Biochemist: The target is a VapC toxin family PIN domain ribonuclease from Methanosarcinales: MKLFIDTSAFVARLDKKDACHDAAIEVFTAIARGIYKYNKLYTSNYVLDESVTHILYRRKRHDHAIQMLDLIVNSRYITMLWVTDDVQNRAILLFRKYTDQILSMTDCTSAVLMNEYGMDTIFTFDGDFNAIGFKIIPE

The starting design is a 74-residue minibinder: MPTEEEKEAFYDIEFYYIFTDGEPERTRRFFRGLLEMGASREALRKAAERVAREHGDDEIREALEEFLAEEDQQ

Computed backbone of the complex, before any changes:
């Protein structure tokens, strides 16, 4: 099964002081044990940018930002999806549409990519994805 | 040369090594879960040895041997 991994999951994984750190580790552990049936893991170049930039600014440590980069880019287990012109244009339409939710442009690109690749589930700590019709882990 | 079982064990152990924090009790639960799902001790040992070689870090291999020794004492 396919799983999209969001910025908040990566941040919680690397930041020991994140309130969701332990929860993020438990989700990755459950994937490793086969409890969650997700053997195809995806993210996007926009999530990469957001994740690396977040760690850099919050920790003020370039070596921590490099750790995030390596986790996402150098892993053989995560497939990077590319936000093309078409994906971005469709994401802009979604962003204009969802006036009642706090979804970033990155979140909208993630939703477009998930629909395009037939993914219904996102690993995130942002509840707003549920409001637009996606399943969230951890529940 | 590796069997399908050995490849699956390597995937599981390497993924765990990369994406988790190695906390001892969580790691014991992880290894126990692999045994319960049918992984053989020999496949787990070969997988952990391969992870240790490829990453230059013996931590997960040592944790597996400690776990297996504890299981044998019960």
């Amino acid at each position: 099964m396919k799983l999209f991994i969001d910025t908040s999951a990566f941040v919680a994984r690397l930041d020991k002081k994140d309130a969701c750190h332990d929860a993020a580790i438990e989700v990755f552990t459950a994937i490793a044990r086969g409890i969650y049936k997700y053997n195809k893991l995806y993210t996007s170049n926009y999530v990469l940018d957001e994740s690396v930039t977040h760690i850099l600014y919050r920790r003020k440590r370039h070596d921590h930002a490099i750790q995030m980069l390596d986790l996402i880019v150098n892993s053989r287990y995560i497939t990077m999806l590319w936000v093309t012109d078409d994906v971005q244009n469709r994401a802009i339409l979604l962003f204009r549409k969802y006036t009642d939710q706090i979804l970033s442009m990155t979140d909208c690109t993630s939703a477009v990519l998930m629909n395009e690749y037939g993914m219904d589930t996102i690993f995130t700590f942002d509840g707003d994805f549920n409001a637009i019709g996606f399943k969230i882990i951890p529940e | 040369m590796p069997t399908e079982e050995e490849k699956e064990a390597f995937y599981d152990i390497e993924f765990y090594y990369i994406f988790t924090d190695g906390e001892p009790e969580r790691t014991r639960r992880f290894f126990r879960g692999l045994l319960e799902m049918g992984a053989s001790r020999e496949a787990l040992r070969k997988a952990a040895e391969r992870v240790a070689r490829e990453h230059g870090d013996d931590e997960i291999r040592e944790a597996l041997e400690e776990f297996l020794a504890e299981e044998d004492q019960q």

How does it sit?

Structural biologist: The structures and binding effects here are all computed, not measured. Binder helix 1 lays F15 and F19 against a hydrophobic patch including target F28, I31, L71 and Y77. Binder E14 and helix 3's E54 pair with target R76, while the loop after helix 1 and part of helix 2 cover target I25 to R33. This design is our first template, the best so far against which each trial is compared.

Biochemist: Does T20→S + E36→K raise, lower or preserve binding?

Structural biologist: It roughly preserves predicted binding, in a different pose. The loop's T20 touched target I25, F28 and T29, with a backbone hydrogen bond to R13; serine's backbone bonds to target R76 instead. Helix 2's position 36 goes from grazing target R33 to contacting D63. The template stays.

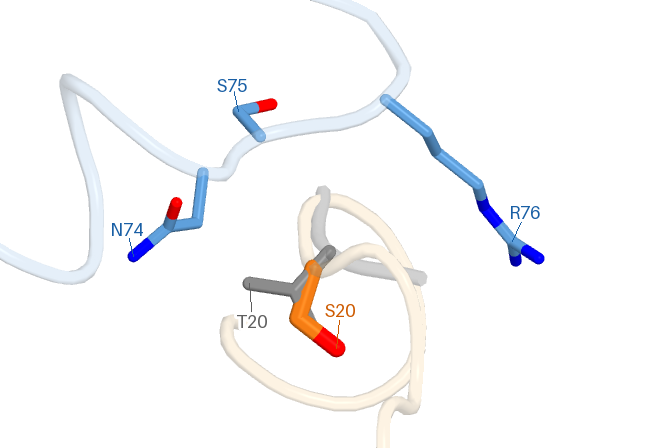
T20→S near target N74, S75 and R76, with the old binder overlaid on the new pose, the old side chain gray, the new orange and target residues blue. Each close-up shows one of several predicted models, with close polar atoms joined by dashes; the text counts only contacts that most of the models share.

Biochemist: What would you expect from F19→L?

Structural biologist: Expect weaker binding, with no reliable placement. Binder F19 nestles among target F28, L71, Y77 and I78. Leucine is hydrophobic too, but probably cannot fill that space as the ring does.

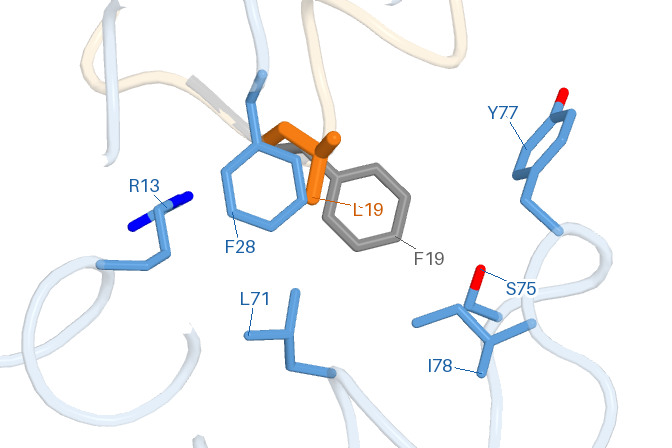
F19→L on the earlier pose, among target F28, L71, Y77 and I78.

Biochemist: How does binding shift with F15→M + D21→G?

Structural biologist: Downward, by prediction, and the pose is uncertain. Binder F15 contacted target F28, I31, A32, L41 and Y77, and the loop's D21 touched target I25. Losing the ring or loosening the loop could each be responsible.

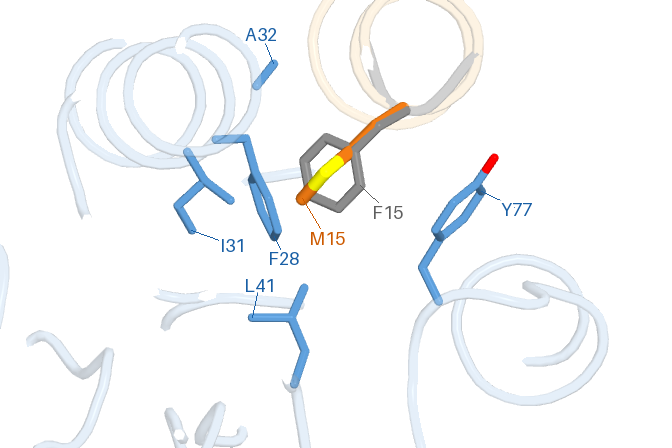
F15→M on the earlier pose, near target F28, I31, A32, L41 and Y77.

Biochemist: Does Y11→E + Y16→P raise binding?

Structural biologist: No, it is predicted to lower it, leaving no dependable pose. Binder Y11 rested on target Y77, and Y16 on target T29 and A32. Both rings go, and proline may also disrupt helix 1.

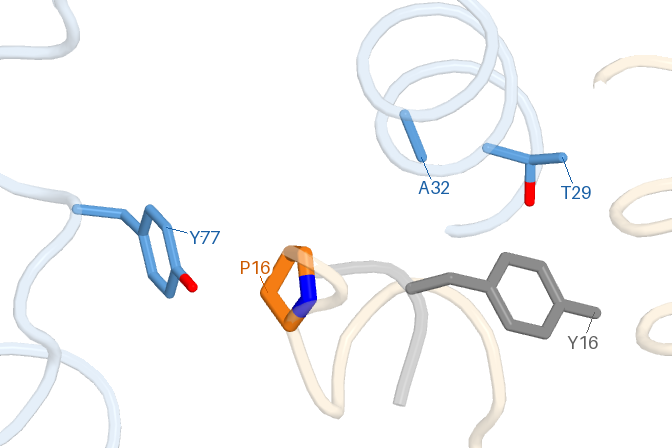
Y16→P on the earlier pose, near target T29, A32 and Y77.

Biochemist: Which way does Y16→W + M37→Q move binding?

Structural biologist: It raises predicted binding. The larger ring keeps target T29 and A32 and reaches R33. On helix 2, methionine grazed target R33, whereas glutamine finds no lasting partner. Binder T20 and R26 lose some packing. The wider ring may help, but neither mutation is isolated. This becomes the template.

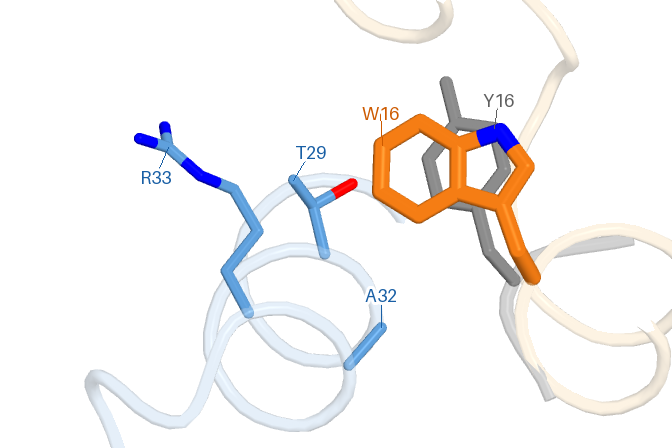
Y16→W beside target T29, A32 and R33.

Biochemist: What do you expect of F10→E + I18→F?

Structural biologist: Much weaker binding is expected, and the placement is unresolved. On helix 1, F10 lay against target R76, while I18 touched target Y77 and bonded to R13 through its backbone. A ring may crowd position 18, though losing F10 could also matter.

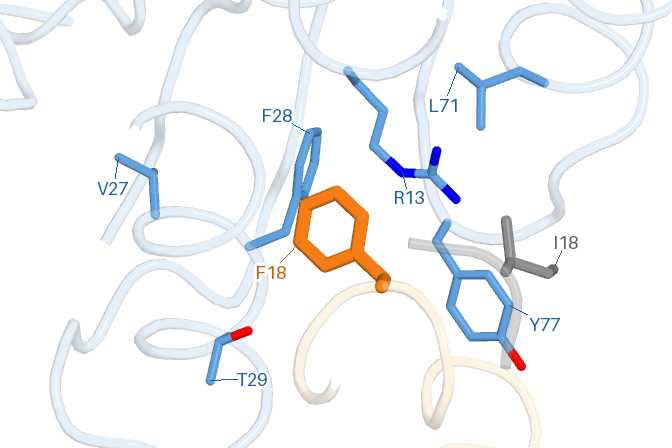
I18→F on the earlier pose, near target R13, F28, L71 and Y77.

Biochemist: Does binding shift with E14→I?

Structural biologist: The prediction shifts far downward, without a trustworthy pose. Binder E14 formed a salt bridge with target R76 and a hydrogen bond to Y77. Isoleucine's side chain can make neither, which likely explains the loss.

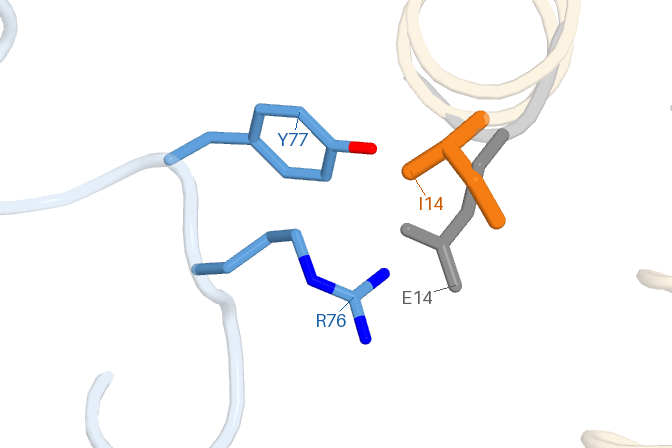
E14→I on the earlier pose, beside target R76 and Y77.

Biochemist: Would F10→N + F15→V strengthen binding?

Structural biologist: No, predicted binding falls sharply and the docking is unclear. Valine probably cannot span target I31, A32, L41 and Y77 as binder F15 did, but the ring beside target R76 disappears too.

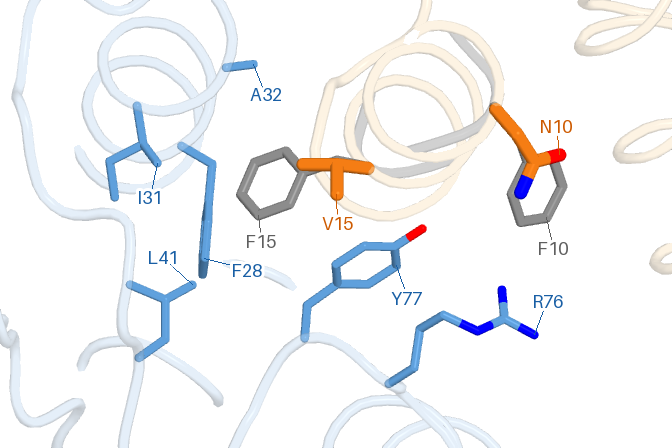
F10→N + F15→V on the earlier pose, near target I31, L41, R76 and Y77.

Biochemist: Does F19→V + E54→H raise, lower or preserve it?

Structural biologist: It greatly lowers predicted binding, and no convincing pose emerges. Valine offers less than even leucine to the patch around target F28 and L71, while histidine replaces an acid paired with target R76. Both may contribute.

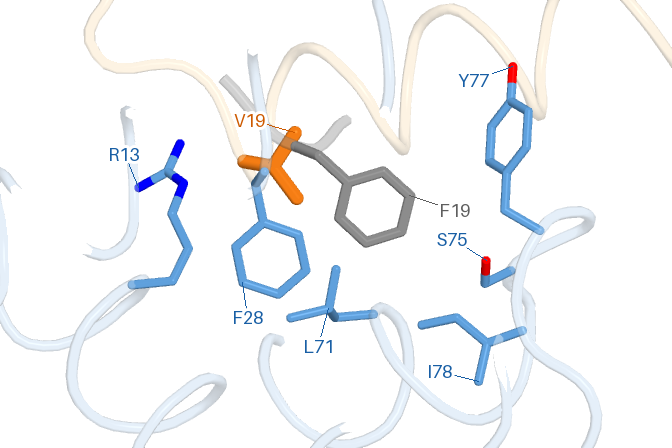
F19→V among target F28, L71, Y77 and I78.

Biochemist: What should I expect from W16→Y + I18→E?

Structural biologist: Expect much stronger binding. The restored tyrosine touches only target T29, giving up A32 and R33. Glutamate keeps isoleucine's contacts with target R13 and Y77 and adds a hydrogen bond to S75. Binder F19 also reaches target S75, and D21 bonds to target H21. A polar group plausibly suits this edge of the patch, though the mutations come together. This is the new template.

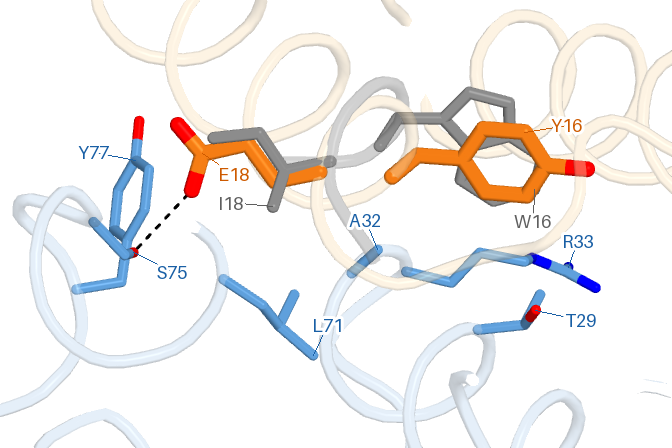
W16→Y + I18→E near target T29, A32, S75 and Y77.

Biochemist: How does F10→V + E54→D shift binding?

Structural biologist: Downward, in the model. Binder F10 only brushed target R76 and Y77, and valine has no consistent contact. Aspartate keeps the charge at 54 but loses the salt bridge to target R76, perhaps through shorter reach.

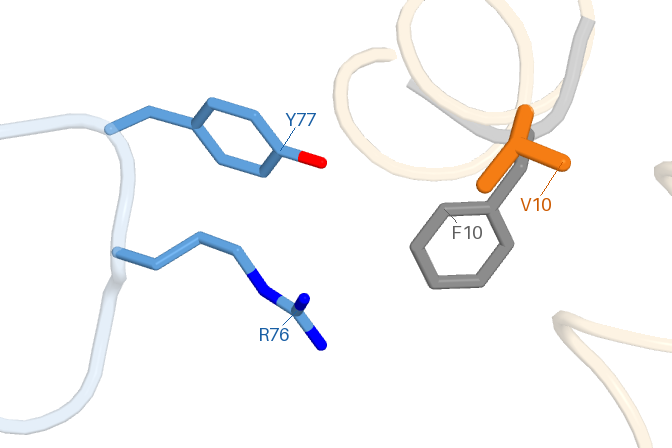
F10→V near target R76 and Y77.

Biochemist: Does F10→H + F15→L raise binding?

Structural biologist: No, a steep drop is predicted, with the pose in doubt. Binder F10 was marginal, whereas F15 sat among target F28, I31, A32, L41 and Y77. I suspect the lost ring at 15, although it is never changed alone.

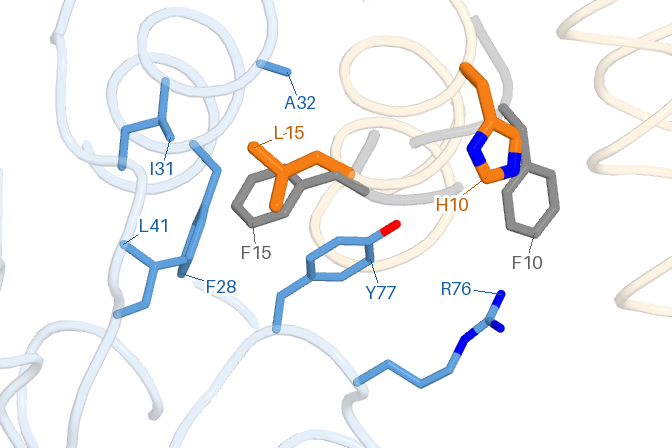
F10→H + F15→L near target F28, I31, L41, R76 and Y77.

Biochemist: Which way does T20→E + D21→T take it?

Structural biologist: Far lower, by prediction, with no settled placement. Binder T20 contacted target R13 and I25, and D21 hydrogen-bonded to target H21. Moving the acid along the loop may spoil that fit.

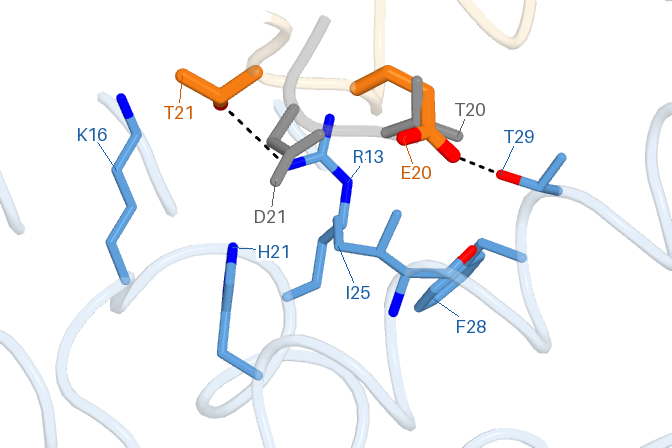
T20→E + D21→T near target R13, H21 and I25.

Biochemist: What would you expect from E14→D?

Structural biologist: Expect roughly unchanged binding. Aspartate retains the salt bridge to target R76 and the hydrogen bond to Y77, though binder F19 loses touch with target S75. Set beside isoleucine, this suggests the acid matters more than its length. The template keeps E14.

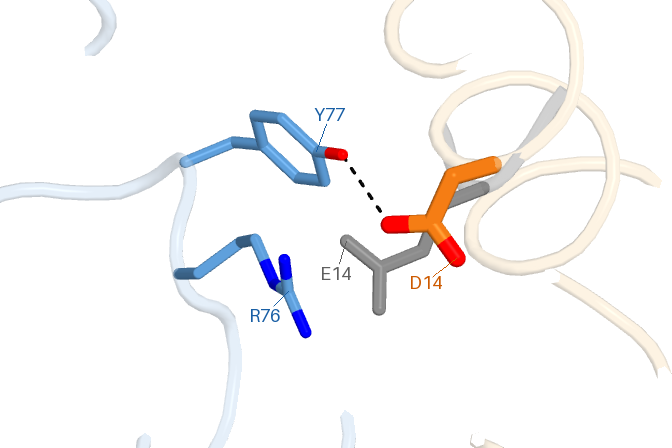
E14→D beside target R76 and Y77.

Biochemist: How does binding shift, if at all, with D12→N?

Structural biologist: It shifts far upward in the prediction. Aspartate on helix 1 scarcely met target A32; asparagine hydrogen-bonds to its backbone. An amide can donate to a backbone carbonyl where a carboxylate cannot, which probably explains the gain. Binder Y11 also gains a bond to target I31's backbone and contact with A32. N12 joins the template.

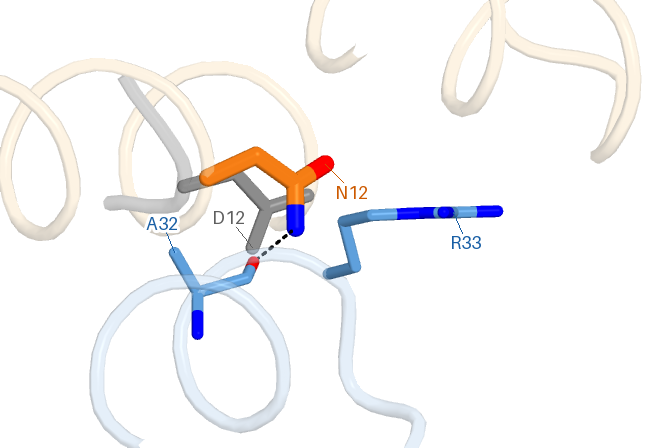
D12→N beside target A32 and R33.

Biochemist: Does F19→E + D21→N raise binding?

Structural biologist: No, predicted binding is much weaker and the pose unreliable. A charge replaces the ring among target F28, L71, Y77 and I78, where burial should be costly. The acid bonded to target H21 changes too, so the blame may be shared.

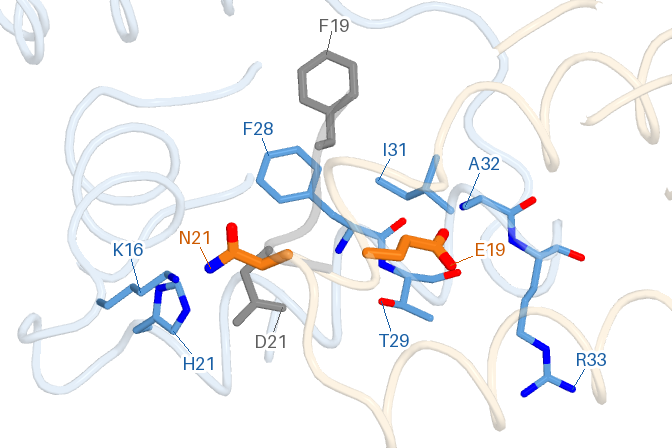
F19→E + D21→N on the earlier pose, near target H21, F28 and I31.

Biochemist: Does F10→Q + D21→S raise, lower or preserve binding?

Structural biologist: It lowers predicted binding. Position 10 remains peripheral, brushing target Y77. Serine loses the bond to target H21 and only skims R13 and I25, while binder E18 loses its backbone bond to target R13. A poorly anchored loop is a plausible cause.

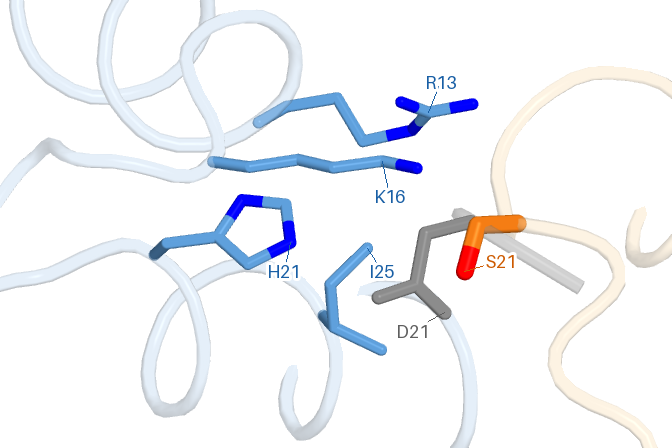
D21→S near target R13, K16, H21 and I25.

Biochemist: Which design is best overall?

Structural biologist: The one carrying D12→N + I18→E + M37→Q, predicted to bind far better than the start: MPTEEEKEAFYNIEFYYEFTDGEPERTRRFFRGLLEQGASREALRKAAERVAREHGDDEIREALEEFLAEEDQQ

Its modelled interface is confident, and binder Q37 now hydrogen-bonds to target R33.

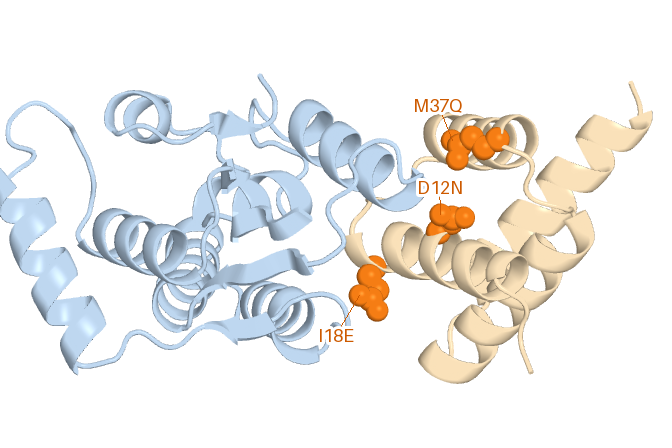
The final complex, with the target pale blue, the binder pale orange and side chains differing from the start as orange spheres.

Biochemist: So what does this target want?

Structural biologist: The predictions favor phenylalanine at binder 19, and probably 15, against the hydrophobic patch around target F28 and Y77. Around that core they favor an acid at binder 14 for target R76 and an amide at 12 for target A32's backbone. With less certainty, because these change only in pairs, they favor binder E18 for target S75, D21 for target H21 and E54 for target R76. They argue against smaller or charged replacements for the core rings, a hydrophobic residue at 14, and probably proline within helix 1.